The target is a polyketide cyclase from Gordonia.

Target sequence: MTTSAASRDFSEEIRIDADRDRVWAVLSDPATMPEASPELFAVTRRHGPFKVGERFVGWNRRGAVVWPTVNRVLSVDPGRELSWLTKTSGAVWTYTLTEDDGATILRETRQMPSGAPRFATMFGDALLGGMANHADELETHVSATLAWIKARTES

Starting binder sequence: NLEGLSPKERKDEILLRKGGSGMKRVQARVKAAIKAAKSGADFEKKLAKVRADMLDEIESLFF

The predicted pose of the binder on its target:
Amino acid sequence: MTTSAASRDFSEEIRIDADRDRVWAVLSDPATMPEASPELFAVTRRHGPFKVGERFVGWNRRGAVVWPTVNRVLSVDPGRELSWLTKTSGAVWTYTLTEDDGATILRETRQMPSGAPRFATMFGDALLGGMANHADELETHVSATLAWIKARTES
Amino acid sequence: NLEGLSPKERKDEILLRKGGSGMKRVQARVKAAIKAAKSGADFEKKLAKVRADMLDEIESLFF
């Protein structure tokens, strides 16, 4: 079975000149993702630090198109991993932190373990230029997100 | 029509119908906010209200 471009996994990483605890403090701040992401601009959640099982709504925009995503936190391992499932797209987003000679390698990974739901495919085709095109944009967004976190952490 | 669908196909079809309806409502409200906005700042205020007003609808789509 061939995985379509819309369902593809991808990852990027960046080296940040700070220890894992400093990187974690930035990464785990709920305000970080809306500021770092070219697409996600707001998050609606209850309160406090992220915890496993928590659900939150992500608000995204691309041009005049605005859409919500529904997410569930999968893991919170301070200084090591933050992960969530975006139920609306089927994507699992994972950030991992590993030590590298006093610095941190921050890796952002998107996985599509079950493919996209039909409504997500139809939404992407109608409003986002197709799911493969949107996946291409998301891959570019990963690099931008990592760069923002690096700049914030090192500044 | 849900007749003749497997359990998995039925779940997918129900989710498609709810998700599609919800997304149409979100897009309609966003379009209305764009049309009504007097400035970029006013648009952001209107968009924040859309997000607050629709939270329950969005949660019901997927929870």

All structures are predicted, and the binding outcomes are computed from them rather than measured.

For Ile34Arg, predicted binding to the target moves sharply upward from that of the starting design. Ile34, in the binder's first helix, only grazes target Ala64. Arginine lies against this loop residue and hydrogen-bonds to its backbone, probably helped by its greater length and polar tip. Binder Asp12 also gains contacts with target Arg118. This mutant becomes the template, the best design so far, on which further mutations are made.

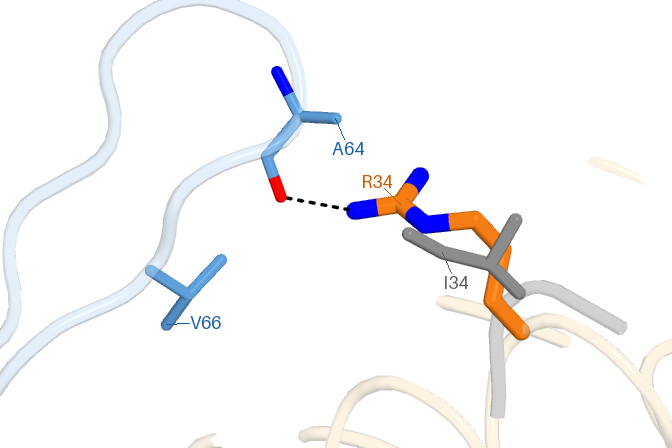
Ile34Arg beside target Ala64 and Val66, with the old side chain gray, the new one orange and target residues blue. Dashes in these pictures mark polar contacts in a single prediction; some don't hold up in repeat predictions, and the text doesn't count them.

The Arg51Tyr substitution greatly reduces predicted affinity for the target. In the template, Arg51 of the second helix rests on target Phe41, Ala42 and Trp59. The mutant cannot be placed reliably, so its contacts are unknown, but a rigid ring may fit this site less well than a flexible, charged chain. Arg51 is retained.

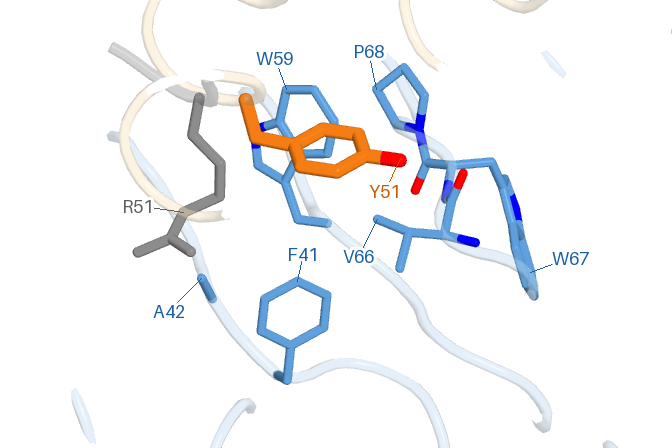
Arg51Tyr overlaid on the template's pose, near target Phe41, Ala42 and Trp59.

Upon Leu16Tyr/Val26Leu/Phe62Glu, the complex is predicted to form far less readily. The binder sits differently, with residue 16 leaving target Arg118, Phe119 and Met122 for Val70, although Leu26 still meets target Trp59 and Pro68. Glu62, in the binder's terminal loop, loses the packing on target Val70 and Thr88 and the backbone hydrogen bond to Lys87. A charge may suit that site poorly, but the mutations are not separated, and none is kept.

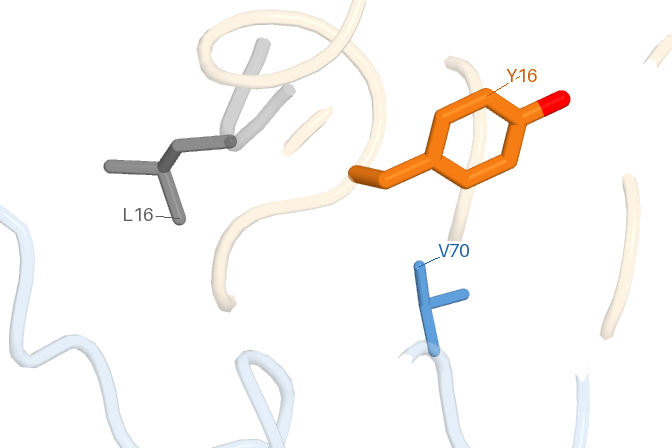
Leu16Tyr near target Val70, with the template overlaid on the mutant's pose.

Here Leu47Met/Arg51Gln is examined, and modelled binding is strongly diminished. In the template, these second-helix residues together cover target Phe41, Ala42, Trp59 and Val66; the mutant has no dependable pose. The resemblance to Arg51Tyr suggests that losing the arginine matters, although Met47 may contribute. The template is unchanged.

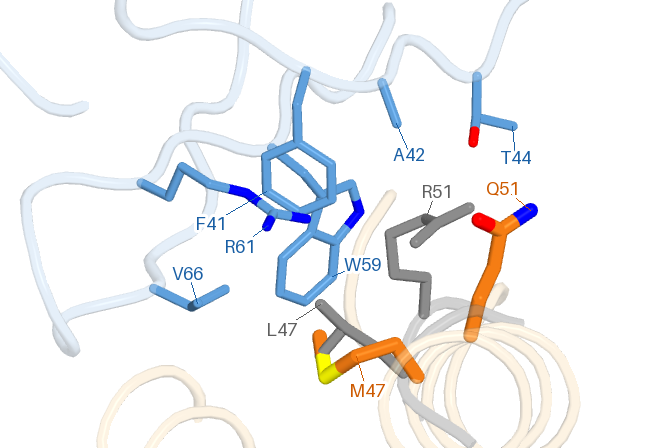
Leu47Met/Arg51Gln overlaid on the template's pose, near target Phe41, Ala42, Trp59 and Val66.

For Leu15Phe/Glu44Asp/Leu47Phe, the direction of predicted binding is downward. Phe15 keeps the contacts with target Pro117 and Phe119, Asp44 keeps the salt bridge to target Arg61, and Phe47 adds target Trp59 to Phe41 and Val66. Elsewhere, some contacts form, while those of binder Gln27, Leu55 and Phe62 with target Leu127, Val57 and Val70, respectively, are lost. The larger rings may disturb the fit, but the contacts give no clear cause. The mutant is set aside.

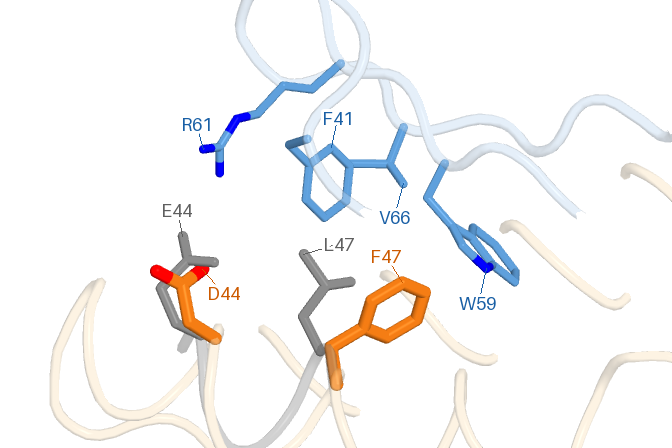
Glu44Asp/Leu47Phe with target Phe41, Trp59, Arg61 and Val66.

The Phe63His substitution markedly reduces computed affinity. Phe63, at the binder's C-terminus, lies against target Arg55, whereas the more polar histidine finds no lasting partner. The binder shifts, gaining contacts with target Trp59 and Pro68 while its Asp12 loses the salt bridge and other contacts with target Arg118. An unanchored terminus may permit this movement. The mutation is not adopted.

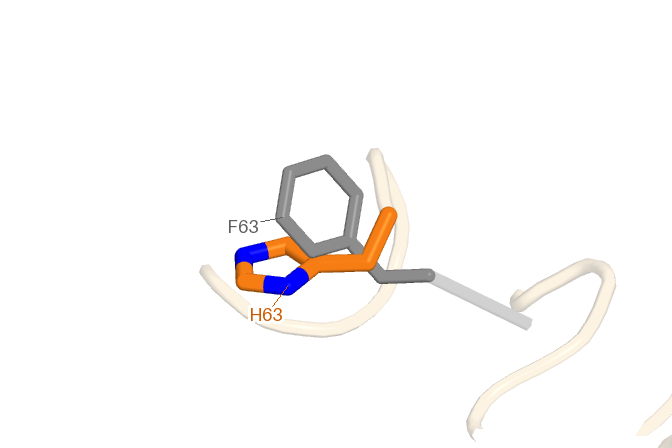
Phe63His with the template overlaid on the mutant's pose and no target residue near enough to draw.

With Leu47Phe/Arg51Asp/Ile58Glu, the complex is expected to form much less readily. No reliable arrangement emerges for the mutant. In the template, Ile58 covers target Val57, Trp59 and Pro68, extending the nonpolar patch engaged by binder Leu47 and Arg51. Two carboxylates would probably be costly to bury there, and they are the likelier cause because an earlier mutant with Phe47 still docked. The template stands.

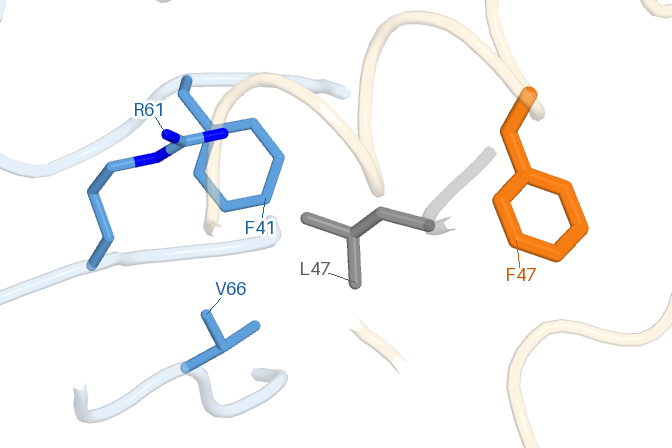
Leu47Phe overlaid on the template's pose, near target Phe41, Arg61 and Val66.

Here Gly22Phe/Phe63Pro is examined, and predicted binding is enhanced. Gly22 in the first helix has no persistent contact, whereas phenylalanine reaches target Pro68. Pro63 exchanges packing on target Arg55 for a backbone hydrogen bond to target Lys87, and the backbone of binder Phe62 now bonds to that arginine. Added nonpolar burial and a secured terminus may both help, outweighing losses such as binder Val26 leaving target Pro68. Both mutations enter the template.

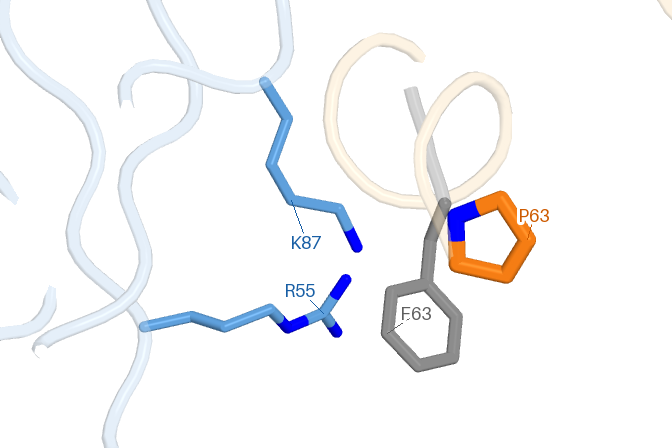
Phe63Pro with target Arg55 and Lys87.

For Val26Phe/Leu55Ile/Glu59Ser, modelled binding moves upward. Val26 only skims target Trp59 and Val66, while Phe26 sits against both and against Pro68, plausibly filling space that valine leaves open. In the second helix, Ile55 keeps target Thr44 and Val57 and adds Trp59. Ser59 replaces the glutamate's contact with target Val57 by a backbone hydrogen bond to target Arg55. Individual contributions are unresolved, and all three mutations are carried forward.

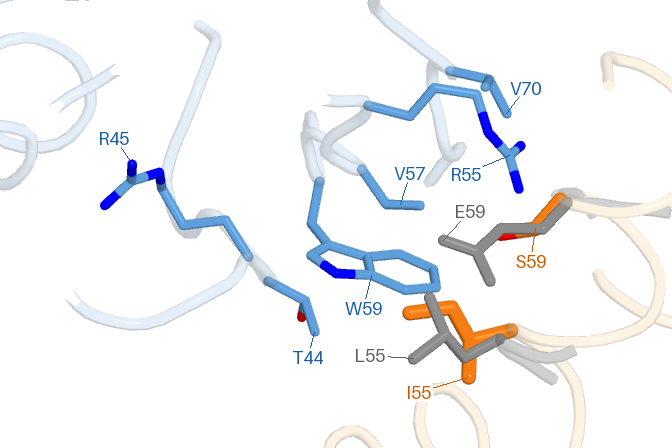
Leu55Ile/Glu59Ser with target Thr44, Arg55, Val57 and Trp59.

The Gln27Phe/Arg34Val/Ile55Leu substitutions severely reduce predicted affinity. Gln27 and Arg34 hydrogen-bond to the target backbone at Val66 and Ala64, which their nonpolar replacements cannot do. The binder adopts another pose, with Phe27 on target Phe119 and Met122, Leu55 on target Leu127, and Val34 unengaged. The lost bonds may be what holds the first helix in register. The template is retained.

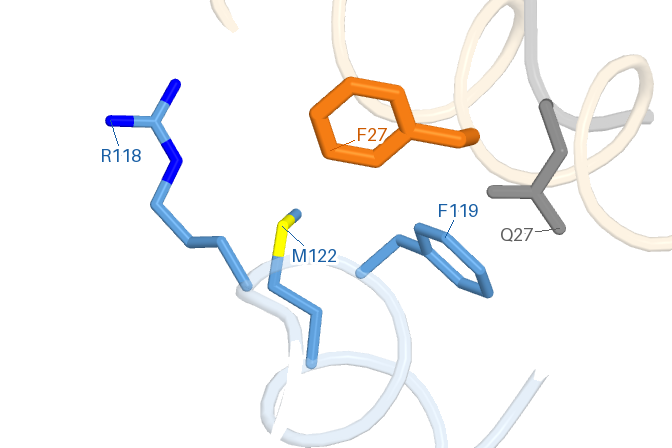
Gln27Phe near target Arg118, Phe119 and Met122, with the template overlaid on the mutant's pose.

Upon Ile58Arg, the modelled complex forms far less readily. Ile58 contacts target Pro68 in the template, and the mutant has no trustworthy placement. A long, charged side chain seems ill suited to this nonpolar site, in line with the earlier mutant containing Ile58Glu. Isoleucine stays.

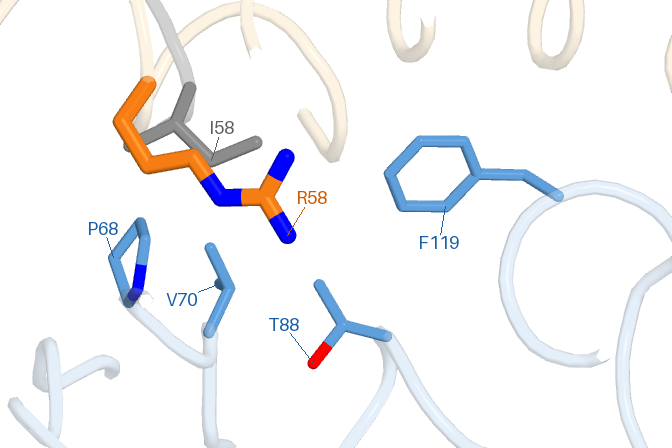
Ile58Arg with target Pro68, Val70, Thr88 and Phe119.

Here Glu13Asp/Phe22Val/Glu44Leu is examined, and computed binding is diminished. All three positions disengage. Asp13 is apparently too short to maintain the salt bridge to target Arg118, Val22 no longer reaches target Pro68, and uncharged Leu44 cannot pair with target Arg61. Any of these losses could account for the decline, and the mutations are dropped.

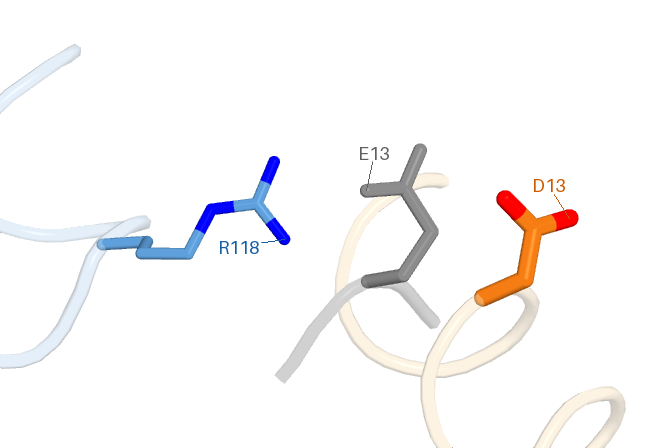
Glu13Asp with target Arg118.

For Asp53Glu/Ile55Pro/Ser59Leu, predicted binding shifts downward. Binder position 53 has no stable contact with either side chain. Pro55 only brushes target Val57 and Trp59, where isoleucine packs against both and against Thr44, and proline may also distort the second helix. Leu59 adds contacts with target Arg55, Val57 and Val70. The template remains as it is.

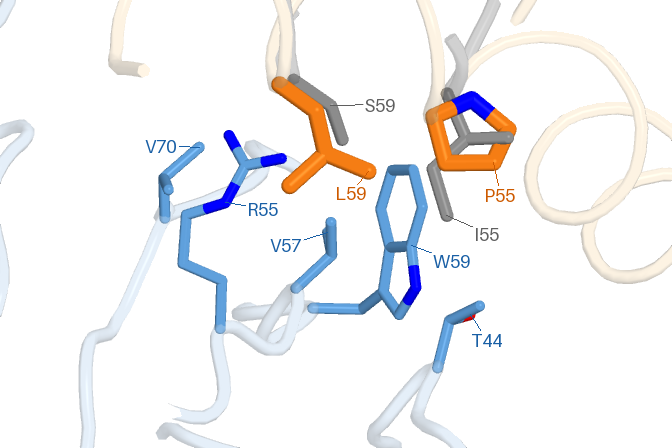
Ile55Pro/Ser59Leu with target Thr44, Arg55, Val57, Trp59 and Val70.

The Ser59Leu substitution alone is essentially neutral with respect to predicted affinity. Leucine preserves the backbone hydrogen bond to target Arg55 and again lies on target Arg55, Val57 and Val70, so extra contacts need not bring a benefit. By inference, the preceding decline arises from the other mutations, most plausibly Ile55Pro. The template keeps Ser59.

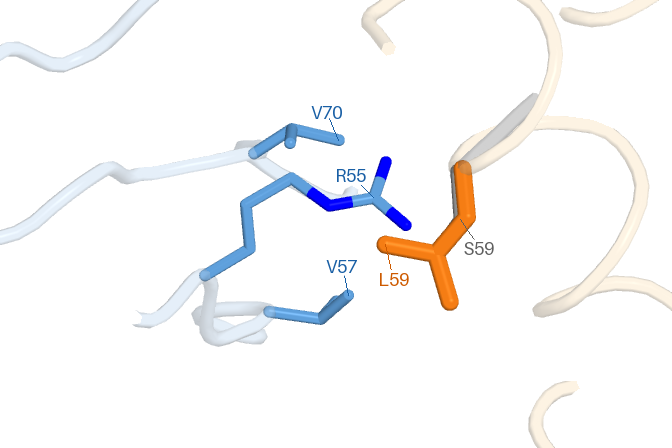
Ser59Leu with target Arg55, Val57 and Val70.

When Arg51Tyr is made in the current template, the complex is predicted to form far less readily. Arg51 here rests on target Phe41 and Trp59, and the tyrosine mutant again lacks a credible pose. The intervening mutations thus do not compensate, perhaps because arginine's long chain and flat cationic group particularly suit these aromatic rings. The mutation is discarded.

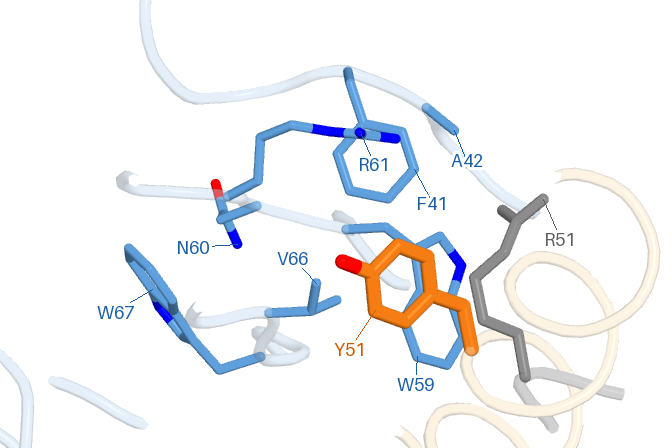
Arg51Tyr overlaid on the template's pose, near target Phe41, Ala42, Trp59 and Val66.

Here Gly20Trp/Val30Trp/Arg34Ala is examined, and expected binding is greatly diminished. Trp20 covers target Met122, Phe123 and Ala126, where glycine makes little contact, and Trp30 adds target Phe41 to Val66. However, Ala34 loses the hydrogen bond and packing at target Ala64, and binder Asp12 parts from target Arg118. This roughly reverses the changes seen with Ile34Arg and suggests that removing the arginine is costly, although crowding by the tryptophans is also possible. None of the mutations is kept.

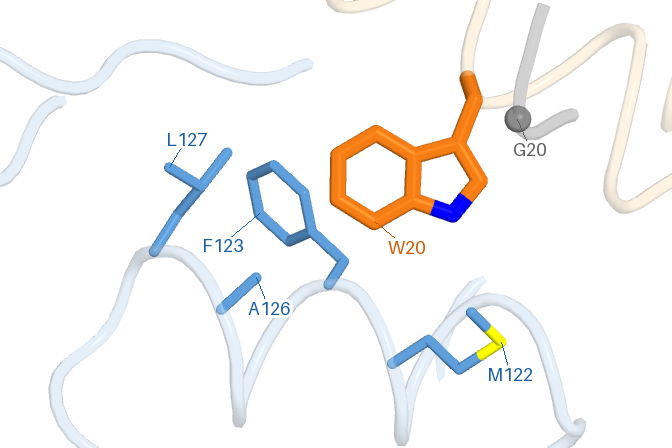
Gly20Trp with target Met122, Phe123, Ala126 and Leu127.

The best design of the series carries Gly22Phe/Val26Phe/Ile34Arg/Leu55Ile/Glu59Ser/Phe63Pro. Its interface is modelled with confidence, and its predicted binding is far better than that of the starting design.

Final binder sequence: NLEGLSPKERKDEILLRKGGSFMKRFQARVKAARKAAKSGADFEKKLAKVRADMIDEISSLFP

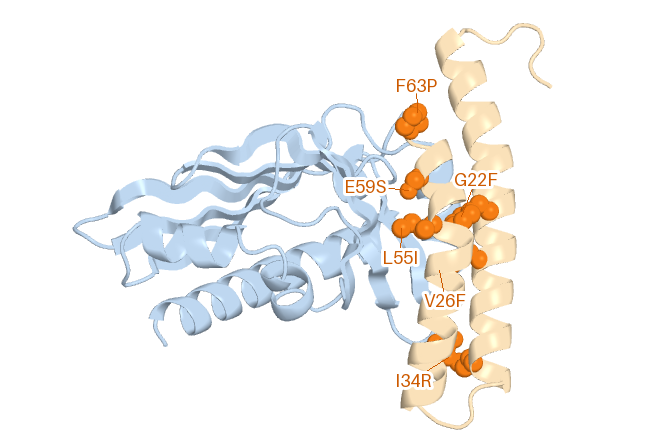
The final complex, with the target pale blue, the binder pale orange and side chains that differ from the start as orange spheres.

Overall, the predictions favor a binder that covers the target's nonpolar strand surface at Phe41, Val57, Trp59, Val66 and Pro68. Binder Phe22, Met23, Phe26 and Val30 do so from the first helix, and Leu47, Ile55 and Ile58 from the second, with Arg51 lying across target Phe41 and Trp59. Hydrophobic side chains at binder positions 16, 23 and 62 extend this cover to the target helix bearing Phe119, Met122 and Phe123.

Around this core, the predictions favor polar anchors. Binder Arg34, the only gain shown by a single mutation, and Gln27 bond to the target backbone. Acidic residues at binder positions 12 and 13 pair with target Arg118, and one at 44 with target Arg61, while the binder's C-terminal backbone bonds to target Arg55 and Lys87. Single mutants argue against tyrosine at binder position 51, arginine at 58 and histidine at 63. Combined mutants argue, less directly, against proline at 55, acidic side chains at 51, 58 or 62, and giving up the hydrogen bonds at 27 and 34 in exchange for nonpolar bulk.